A tryptophan sits partway along one helix of this target, with a cysteine and an isoleucine close by and charged residues on either side. The target is the HTH CENPB-type domain of human Tigger transposable element-derived protein 3, and the binder is a 93-residue helical minibinder. All structures and binding effects here are computed, not measured.

Target sequence: ERKRKRESKYSGIDEALLCWYHIARAKAWDVTGPMLLHKAKELADIMGQDFVPSIGWLVRWKRRNNVGFGA

Starting binder: SDKGISLEEHVDIAVKTFAGAGPDSVRNQIFAFAVIIALLGDRIDVEKFPEFKETKEKFNKLIKDKSLSNKEKVKEIKKLIRKLIKIAKKADQ

Here is the predicted structure of the unmutated complex.
């Protein structure tokens, strides 16, 4: 059951980036905002979607997914 | 070890997370593939592994192919993921 079906056609990128982030964090990589933007664009390209993530999108993505930076 | 976790282990985690733990779906296979490509793209010398680019291109054609059922797409994406696993193993050597 879904509260709100991810709200955009880019929801697949949202989930893929979260998966990548968790793997990177489990490996204790230092994940920065610029790295997340790069990965989101890379994932969009891989998935065949015309999406260019912005800083604003990243802020909202972090909020939606309870993602913080730092050790 | 001074290198930490191998590329193959990274790929295995992504596979188990999406492709190996539950019912097969095209969505799960796409997510697994995308995460693996993103992980490997940062870590391998793509000039030494031309099959990496070839696998990405085949995936792109596959997800756009309207003639394939979801079941067929799952089967084909799994083949591409297996190719990525082999690339990761070679890159670790």
């Amino acid at each position: 059951e879904r509260k709100r079906k991810r709200e955009s056609k880019y929801s697949g990128i949202d989930e893929a980036l979260l998966c990548w982030y968790h793997i990177a964090r489990a490996k204790a990589w230092d994940v920065t905002g610029p790295m997340l933007l790069h990965k989101a664009k890379e994932l969009a390209d891989i998935m065949g979607q015309d999406f260019v993530p912005s800083i604003g999108w990243l802020v909202r993505w972090k909020r939606r997914n309870n993602v913080g930076f730092g050790a | 070890s001074d290198k930490g976790i191998s590329l193959e282990e990274h790929v295995d985690i992504a596979v188990k997370t999406f492709a190996g733990a539950g019912p097969d779906s095209v969505r799960n296979q796409i997510f697994a593939f995308a995460v693996i490509i993103a992980l490997l793209g940062d870590r391998i010398d793509v000039e030494k592994f031309p099959e990496f680019k070839e696998t990405k291109e085949k995936f792109n054609k596959l997800i756009k192919d309207k003639s394939l059922s979801n079941k067929e797409k799952v089967k084909e994406i799994k083949k591409l993921i297996r190719k990525l696993i082999k690339i990761a193993k070679k890159a670790d050597q």

Mutations are always in the binder. Each design is built on, and compared with, the best one so far, which I'll call the template.

## Design 1: I63W

I63 is in helix 3, and its contacts are unknown because the starting binder has no reliable placement on the target. Versus the template, the I63W variant is probably the weaker binder. It has no dependable pose either, so contacts can't explain the drop. I63 stays.

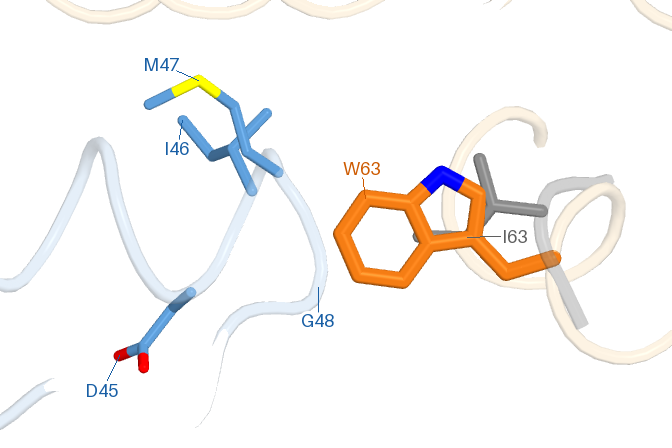
I63W near target D45, I46, M47 and G48, with the old binder overlaid on the new pose, the old side chain gray, the new one orange and target residues blue. Here and below, any dashes link polar atoms that lie close in one sampled model; the text goes by what most predictions agree on, which may be fewer bonds.

## Design 2: A14V, F18W, A34Q, D42E

A14V and F18W enlarge two helix 1 side chains, while A34Q and D42E lengthen two in helix 2, none with known partners. We'd expect weaker binding than the template's. The placement remains uncertain and no single mutation can be blamed, so all four are dropped.

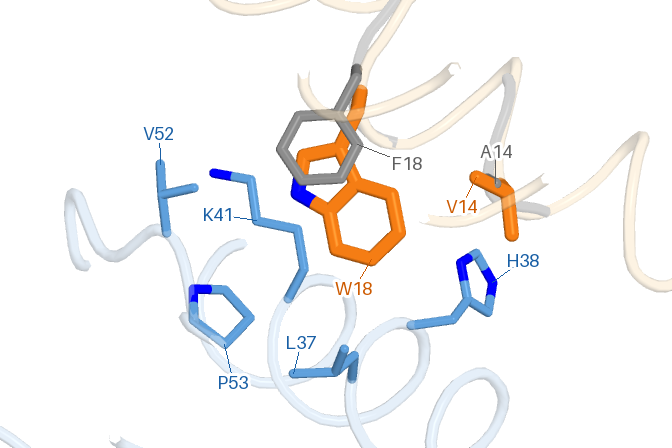
F18W and A14V near target L37, H38, K41, V52 and P53, with the old binder overlaid on the new pose.

## Design 3: T17L, A34D

T17L makes a helix 1 position more hydrophobic, and A34D adds a charge to helix 2. Neither old residue has assignable contacts. Modelling the pair suggests poorer binding. With no trustworthy complex to inspect, the cause stays open, and the template is unchanged.

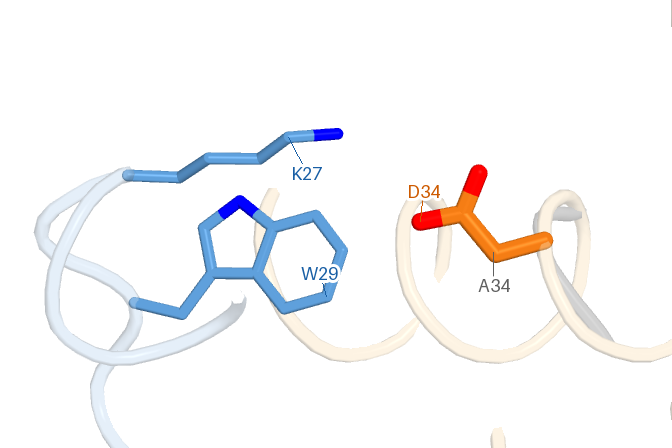
A34D near target K27 and W29, with the old binder overlaid on the new pose.

## Design 4: A14I, R27K

A14I adds branched bulk to helix 1, and R27K swaps one positive residue for another in helix 2, again with no known contacts to lose. Together they are predicted to leave the binder about as potent as before. It still doesn't settle on the target, and neither is kept.

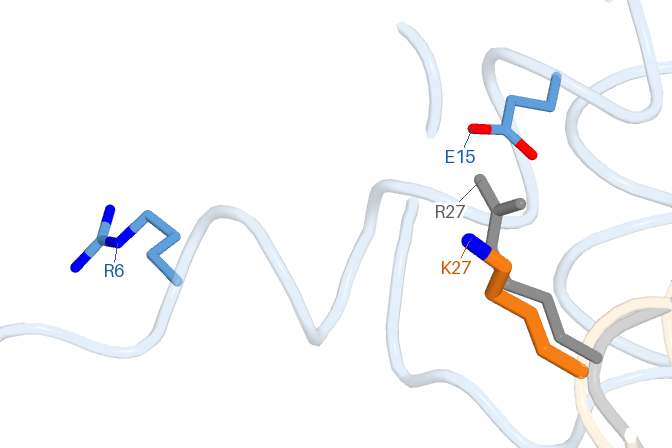
R27K with target R6 and E15.

## Design 5: R43I

R43I replaces a long, positive helix 2 side chain, whose partners are undefined, with a compact hydrophobic one. This variant is probably a stronger binder than the template. A credible pose now appears, with I43 against target K27 and W29. The arginine may have been repelled by that lysine, whereas isoleucine can rest on its hydrocarbon stem. R43I carries forward.

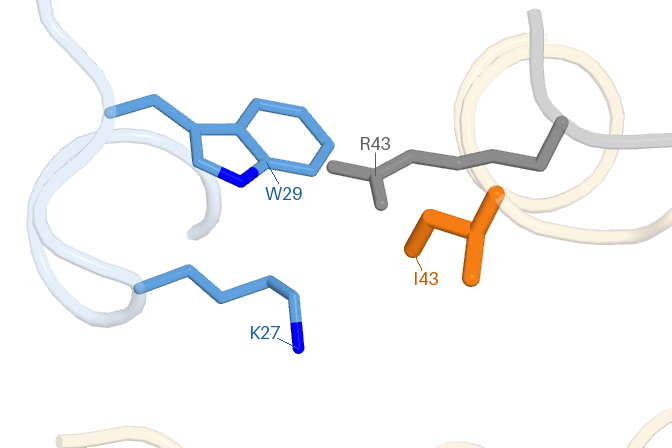
R43I with target K27 and W29.

## Design 6: I37T

I37 in helix 2 rests on target I46, and threonine is smaller and more polar. For I37T, we'd expect binding on par with the template's. T37 only grazes I46, binder A38 loses its contact with target L43 and its hydrogen bond to target K39, and binder L39 leaves target W20. These losses don't explain the even result. I37 stays.

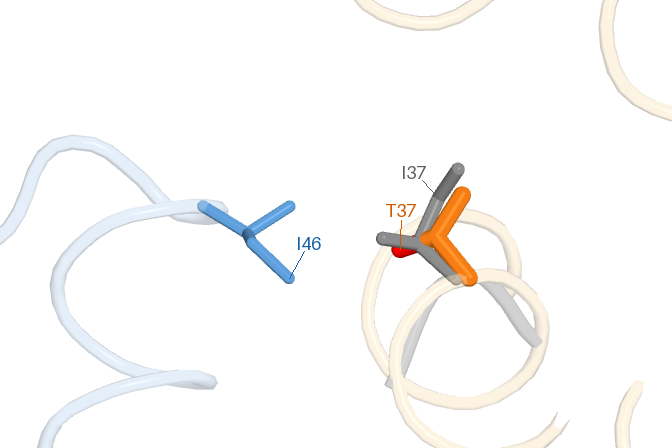
I37T with target I46.

## Design 7: A38H, L39V

In helix 2, A38 nestles against target K39 and L43, with a backbone hydrogen bond to the lysine, while L39 touches target W20 and I23. Modelling A38H with L39V suggests far poorer binding. The defined pose is lost. Histidine may be too big for the alanine's space, though this pair alone can't separate the two effects. The template stands.

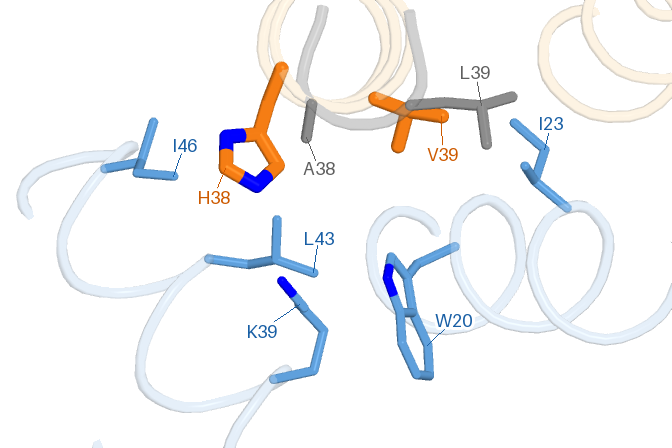
A38H and L39V near target W20, I23, K39, L43 and I46, with the old binder overlaid on the new pose.

## Design 8: F31L, A38E

F31L removes a helix 2 ring lying on target G12 and M47, and A38E puts an acid where alanine meets target K39 and L43. The pair is predicted to render the binder far less potent. Again no reliable pose survives, and both are dropped. Two larger residues at position 38 have now accompanied this collapse, which hints at crowding, but neither was tested alone.

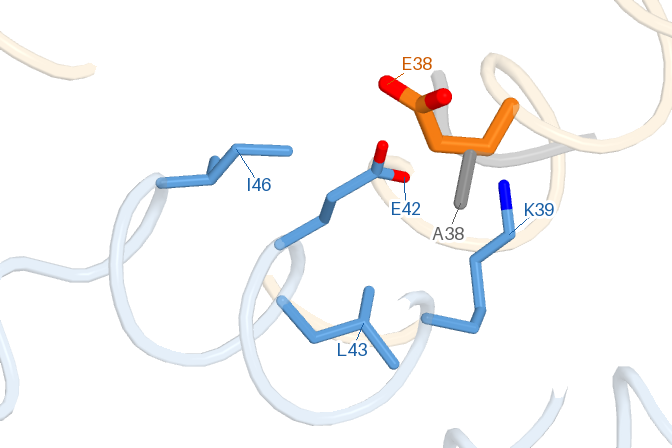
A38E with target K39, E42, L43 and I46.

## Design 9: I43E

I43E puts a negative charge where the helix 2 isoleucine touches target K27 and W29. Versus the template, this variant is probably the stronger binder. E43 forms a salt bridge with K27 and still leans on W29. Binder I13 also reaches target I23, although binder A38 loses its hydrogen bond and its contact with target L43.

Position 43 thus improves from positive to neutral to negative, as you'd expect if complementing the lysine's charge is what matters. E43 joins the template.

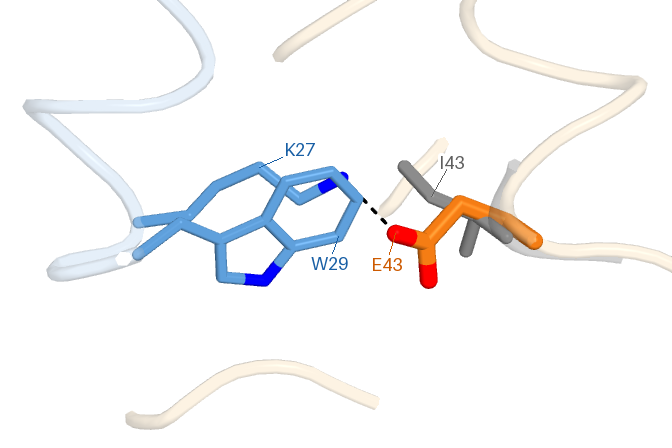
I43E with target K27 and W29.

## Design 10: R27Y, L39V

Both sites are in helix 2, where R27 forms a salt bridge with target E15 and L39 touches target W20 and I23. For R27Y with L39V, we'd expect far stronger binding than the template's. Y27 finds no lasting partner, V39 touches only I23, and binder E43 now packs against target K27. The shorter valine may let the helix seat more closely, but the tyrosine could also contribute. Both carry forward.

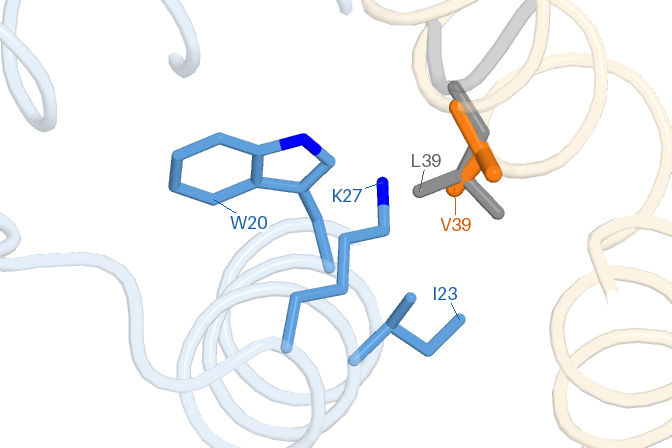
L39V with target W20, I23 and K27.

## Design 11: V39L

V39L restores leucine where the helix 2 valine touches target I23, leaving binder Y27 in place. The calculation suggests far poorer binding. L39 regains target W20, while binder E43 loses its packing on target K27. This isolates valine as important in this template, perhaps because leucine's extra reach disturbs the neighboring fit. Touching more of the target isn't automatically better. V39 stays.

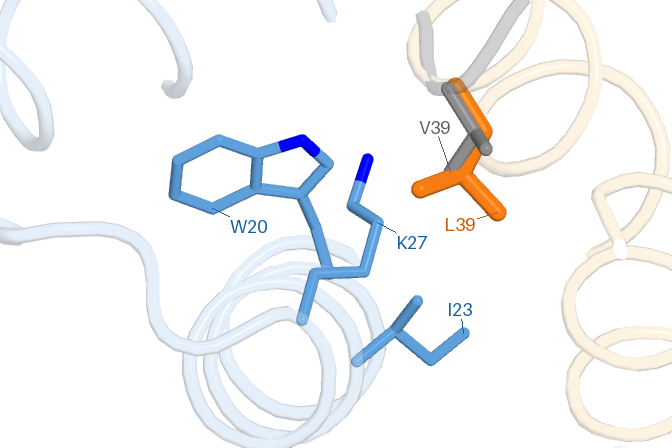
V39L with target W20, I23 and K27.

## Design 12: H10Q, Y27R, F31I, F59K

H10 in helix 1 touches target I23 and K27. In helix 2, Y27 has no stable partner and F31 lies on target G12 and M47, while F59 in helix 3 meets target I46. The four mutations are predicted to render the binder slightly more potent.

Q10 keeps the histidine's contacts and adds a hydrogen bond to target K27, and R27 recovers the salt bridge with target E15. I31 sits on target G12, E15 and A16, and K59 hydrogen bonds to the backbone of target I46. Binder E43 loses its packing on target K27. The new polar links may narrowly outweigh the lost packing, but the credit belongs to the group. All four are kept.

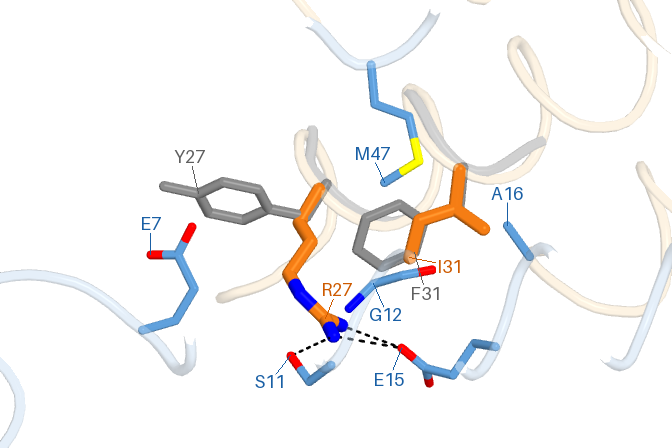
F31I and Y27R with target S11, G12, E15, A16 and M47.

## Design 13: Q10L

Q10L removes the helix 1 amide that touches target I23 and hydrogen bonds to target K27. The variant is probably about as good a binder as the template. L10 touches both without the hydrogen bond. Binder I5 and E43 gain packing on target A26 and K27 respectively, while binder T17 leaves target C19. Nonpolar contact seems able to stand in for the bond. Q10 stays.

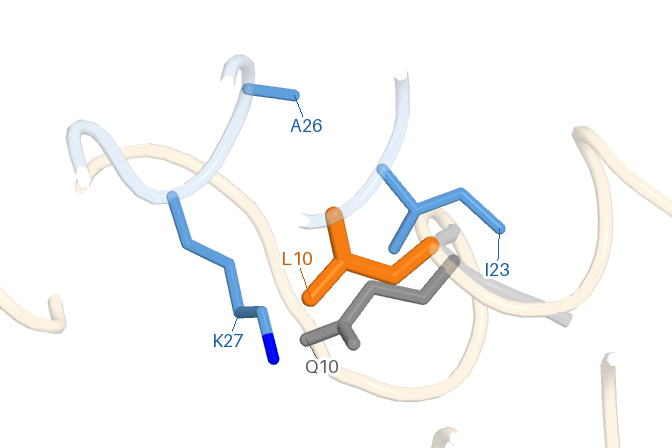
Q10L with target I23, A26 and K27.

## Design 14: I30M, V39L

In helix 2, I30 rests on target M47 and V39 on target I23. For I30M with V39L, we'd expect binding on par with the template's. M30 keeps M47, and L39 adds target W20. Binder I5 gains target A26 and binder K59 packs against target I46, while binder T17 loses target C19.

Leucine was costly in design 11, so either methionine compensates or the mutations from design 12 make it tolerable. The contacts don't settle which. Neither mutation is kept.

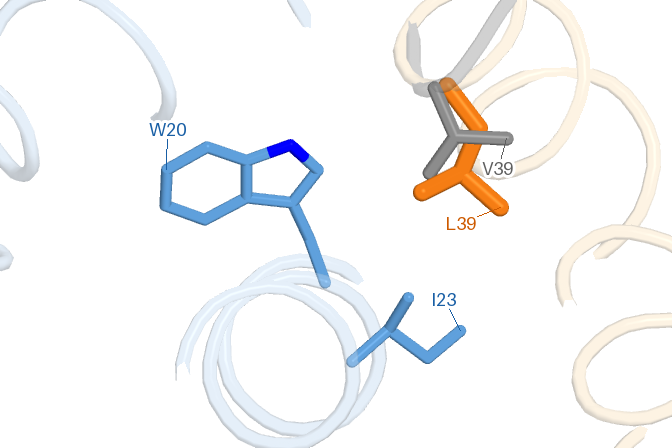
V39L with target W20 and I23.

## Design 15: A34L

A34L enlarges a helix 2 residue tucked against target I46 and M47. Modelling it suggests poorer binding. L34 keeps both partners and adds target A16. Elsewhere, binder R27 touches target K5, and like charges approach each other: binder D24 nears target E1, and R27 nears target R6. The bulk may shift the interface into a less comfortable arrangement. A34 stays.

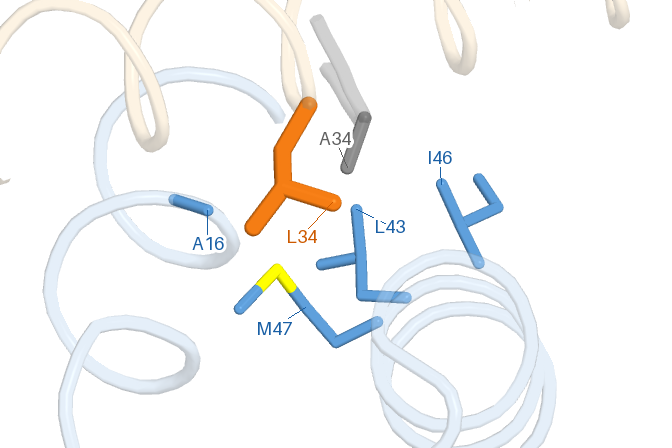
A34L with target A16, L43, I46 and M47.

## Design 16: I5L, T17K, R27K, I31V

Loop residue I5 touches target K27, and T17 in helix 1 touches target C19. In helix 2, R27 pairs with target E15, and I31 covers target G12, E15 and A16. These mutations are predicted to leave the binder neither more nor less potent.

L5 adds target A26, and K17 keeps C19. The new lysine at 27 trades the salt bridge for a hydrogen bond to target S11, and V31 lets go of E15. Small gains and losses may cancel, and the template is unchanged.

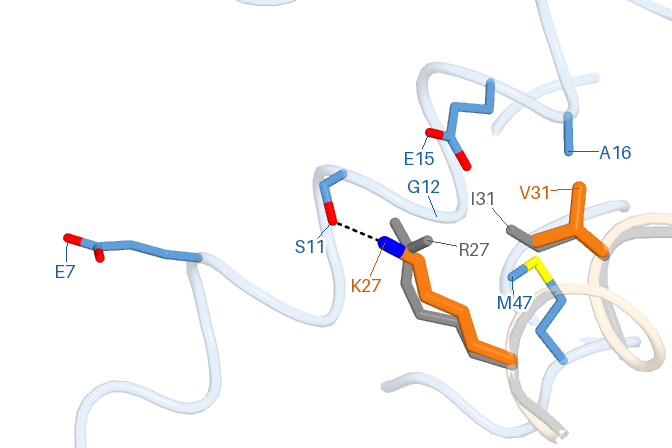
I31V and R27K with target S11, G12, E15 and A16.

## Design 17: A14V, N60Q

A14 in helix 1 only brushes target C19, as N60 in helix 3 does target I46. Versus the template, A14V with N60Q is probably an equally good binder. V14 packs against C19, and Q60 hydrogen bonds to the backbone of target D45 and I46. Binder I5 gains target A26, and binder R27 touches target E7 but nears the positive target K5. That repulsion, or the cost of immobilizing glutamine, might offset the gains. Neither is kept.

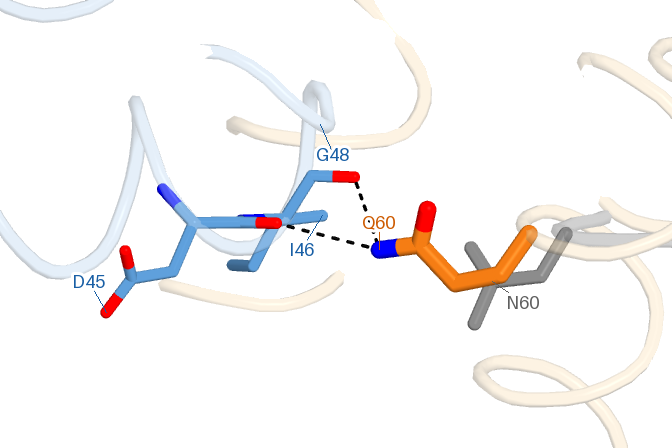
N60Q with target D45, I46 and G48.

## What this target wants

The best overall is design 12, predicted to bind far better than the start and with a confidently modelled interface. Its net mutations are H10Q, F31I, L39V, R43E and F59K.

Final binder: SDKGISLEEQVDIAVKTFAGAGPDSVRNQIIAFAVIIAVLGDEIDVEKFPEFKETKEKKNKLIKDKSLSNKEKVKEIKKLIRKLIKIAKKADQ

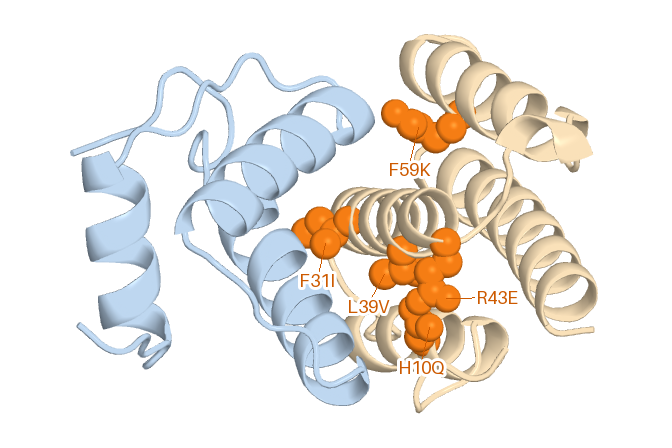
The whole final complex, with the target pale blue, the binder pale orange and side chains that differ from the start as orange spheres.

The predictions favor a closely fitted hydrophobic face on helix 2. Binder I30, F33, A34 and I37 cover the target's I46 and M47 patch, while I31, V35 and V39 follow the target helix from G12 to I23. Helix 1 supports them, with Q10 and I13 on target I23, and T17 and F18 on target C19.

Around that face, they favor complementary charge. The clearest case is glutamate at binder 43, opposite target K27. Binder R27 pairs with target E15, and binder K59 bonds to the backbone of target I46. Binder D42 pairs with target K39, hydrogen bonds to target W20 and touches target W29, despite lying near target E42. None of these last three is tested alone.

Size matters too. The predictions favor alanine at binder 34, probably alanine at 38, and valine at 39, although the cost of leucine there depends on the other mutations present. Position 10 accepts glutamine or leucine, and 37 accepts isoleucine or threonine. The predictions argue against a positive charge at 43 and against extra bulk at 34 or, less certainly, 38, and a variant that adds a contact is not always predicted to bind more tightly.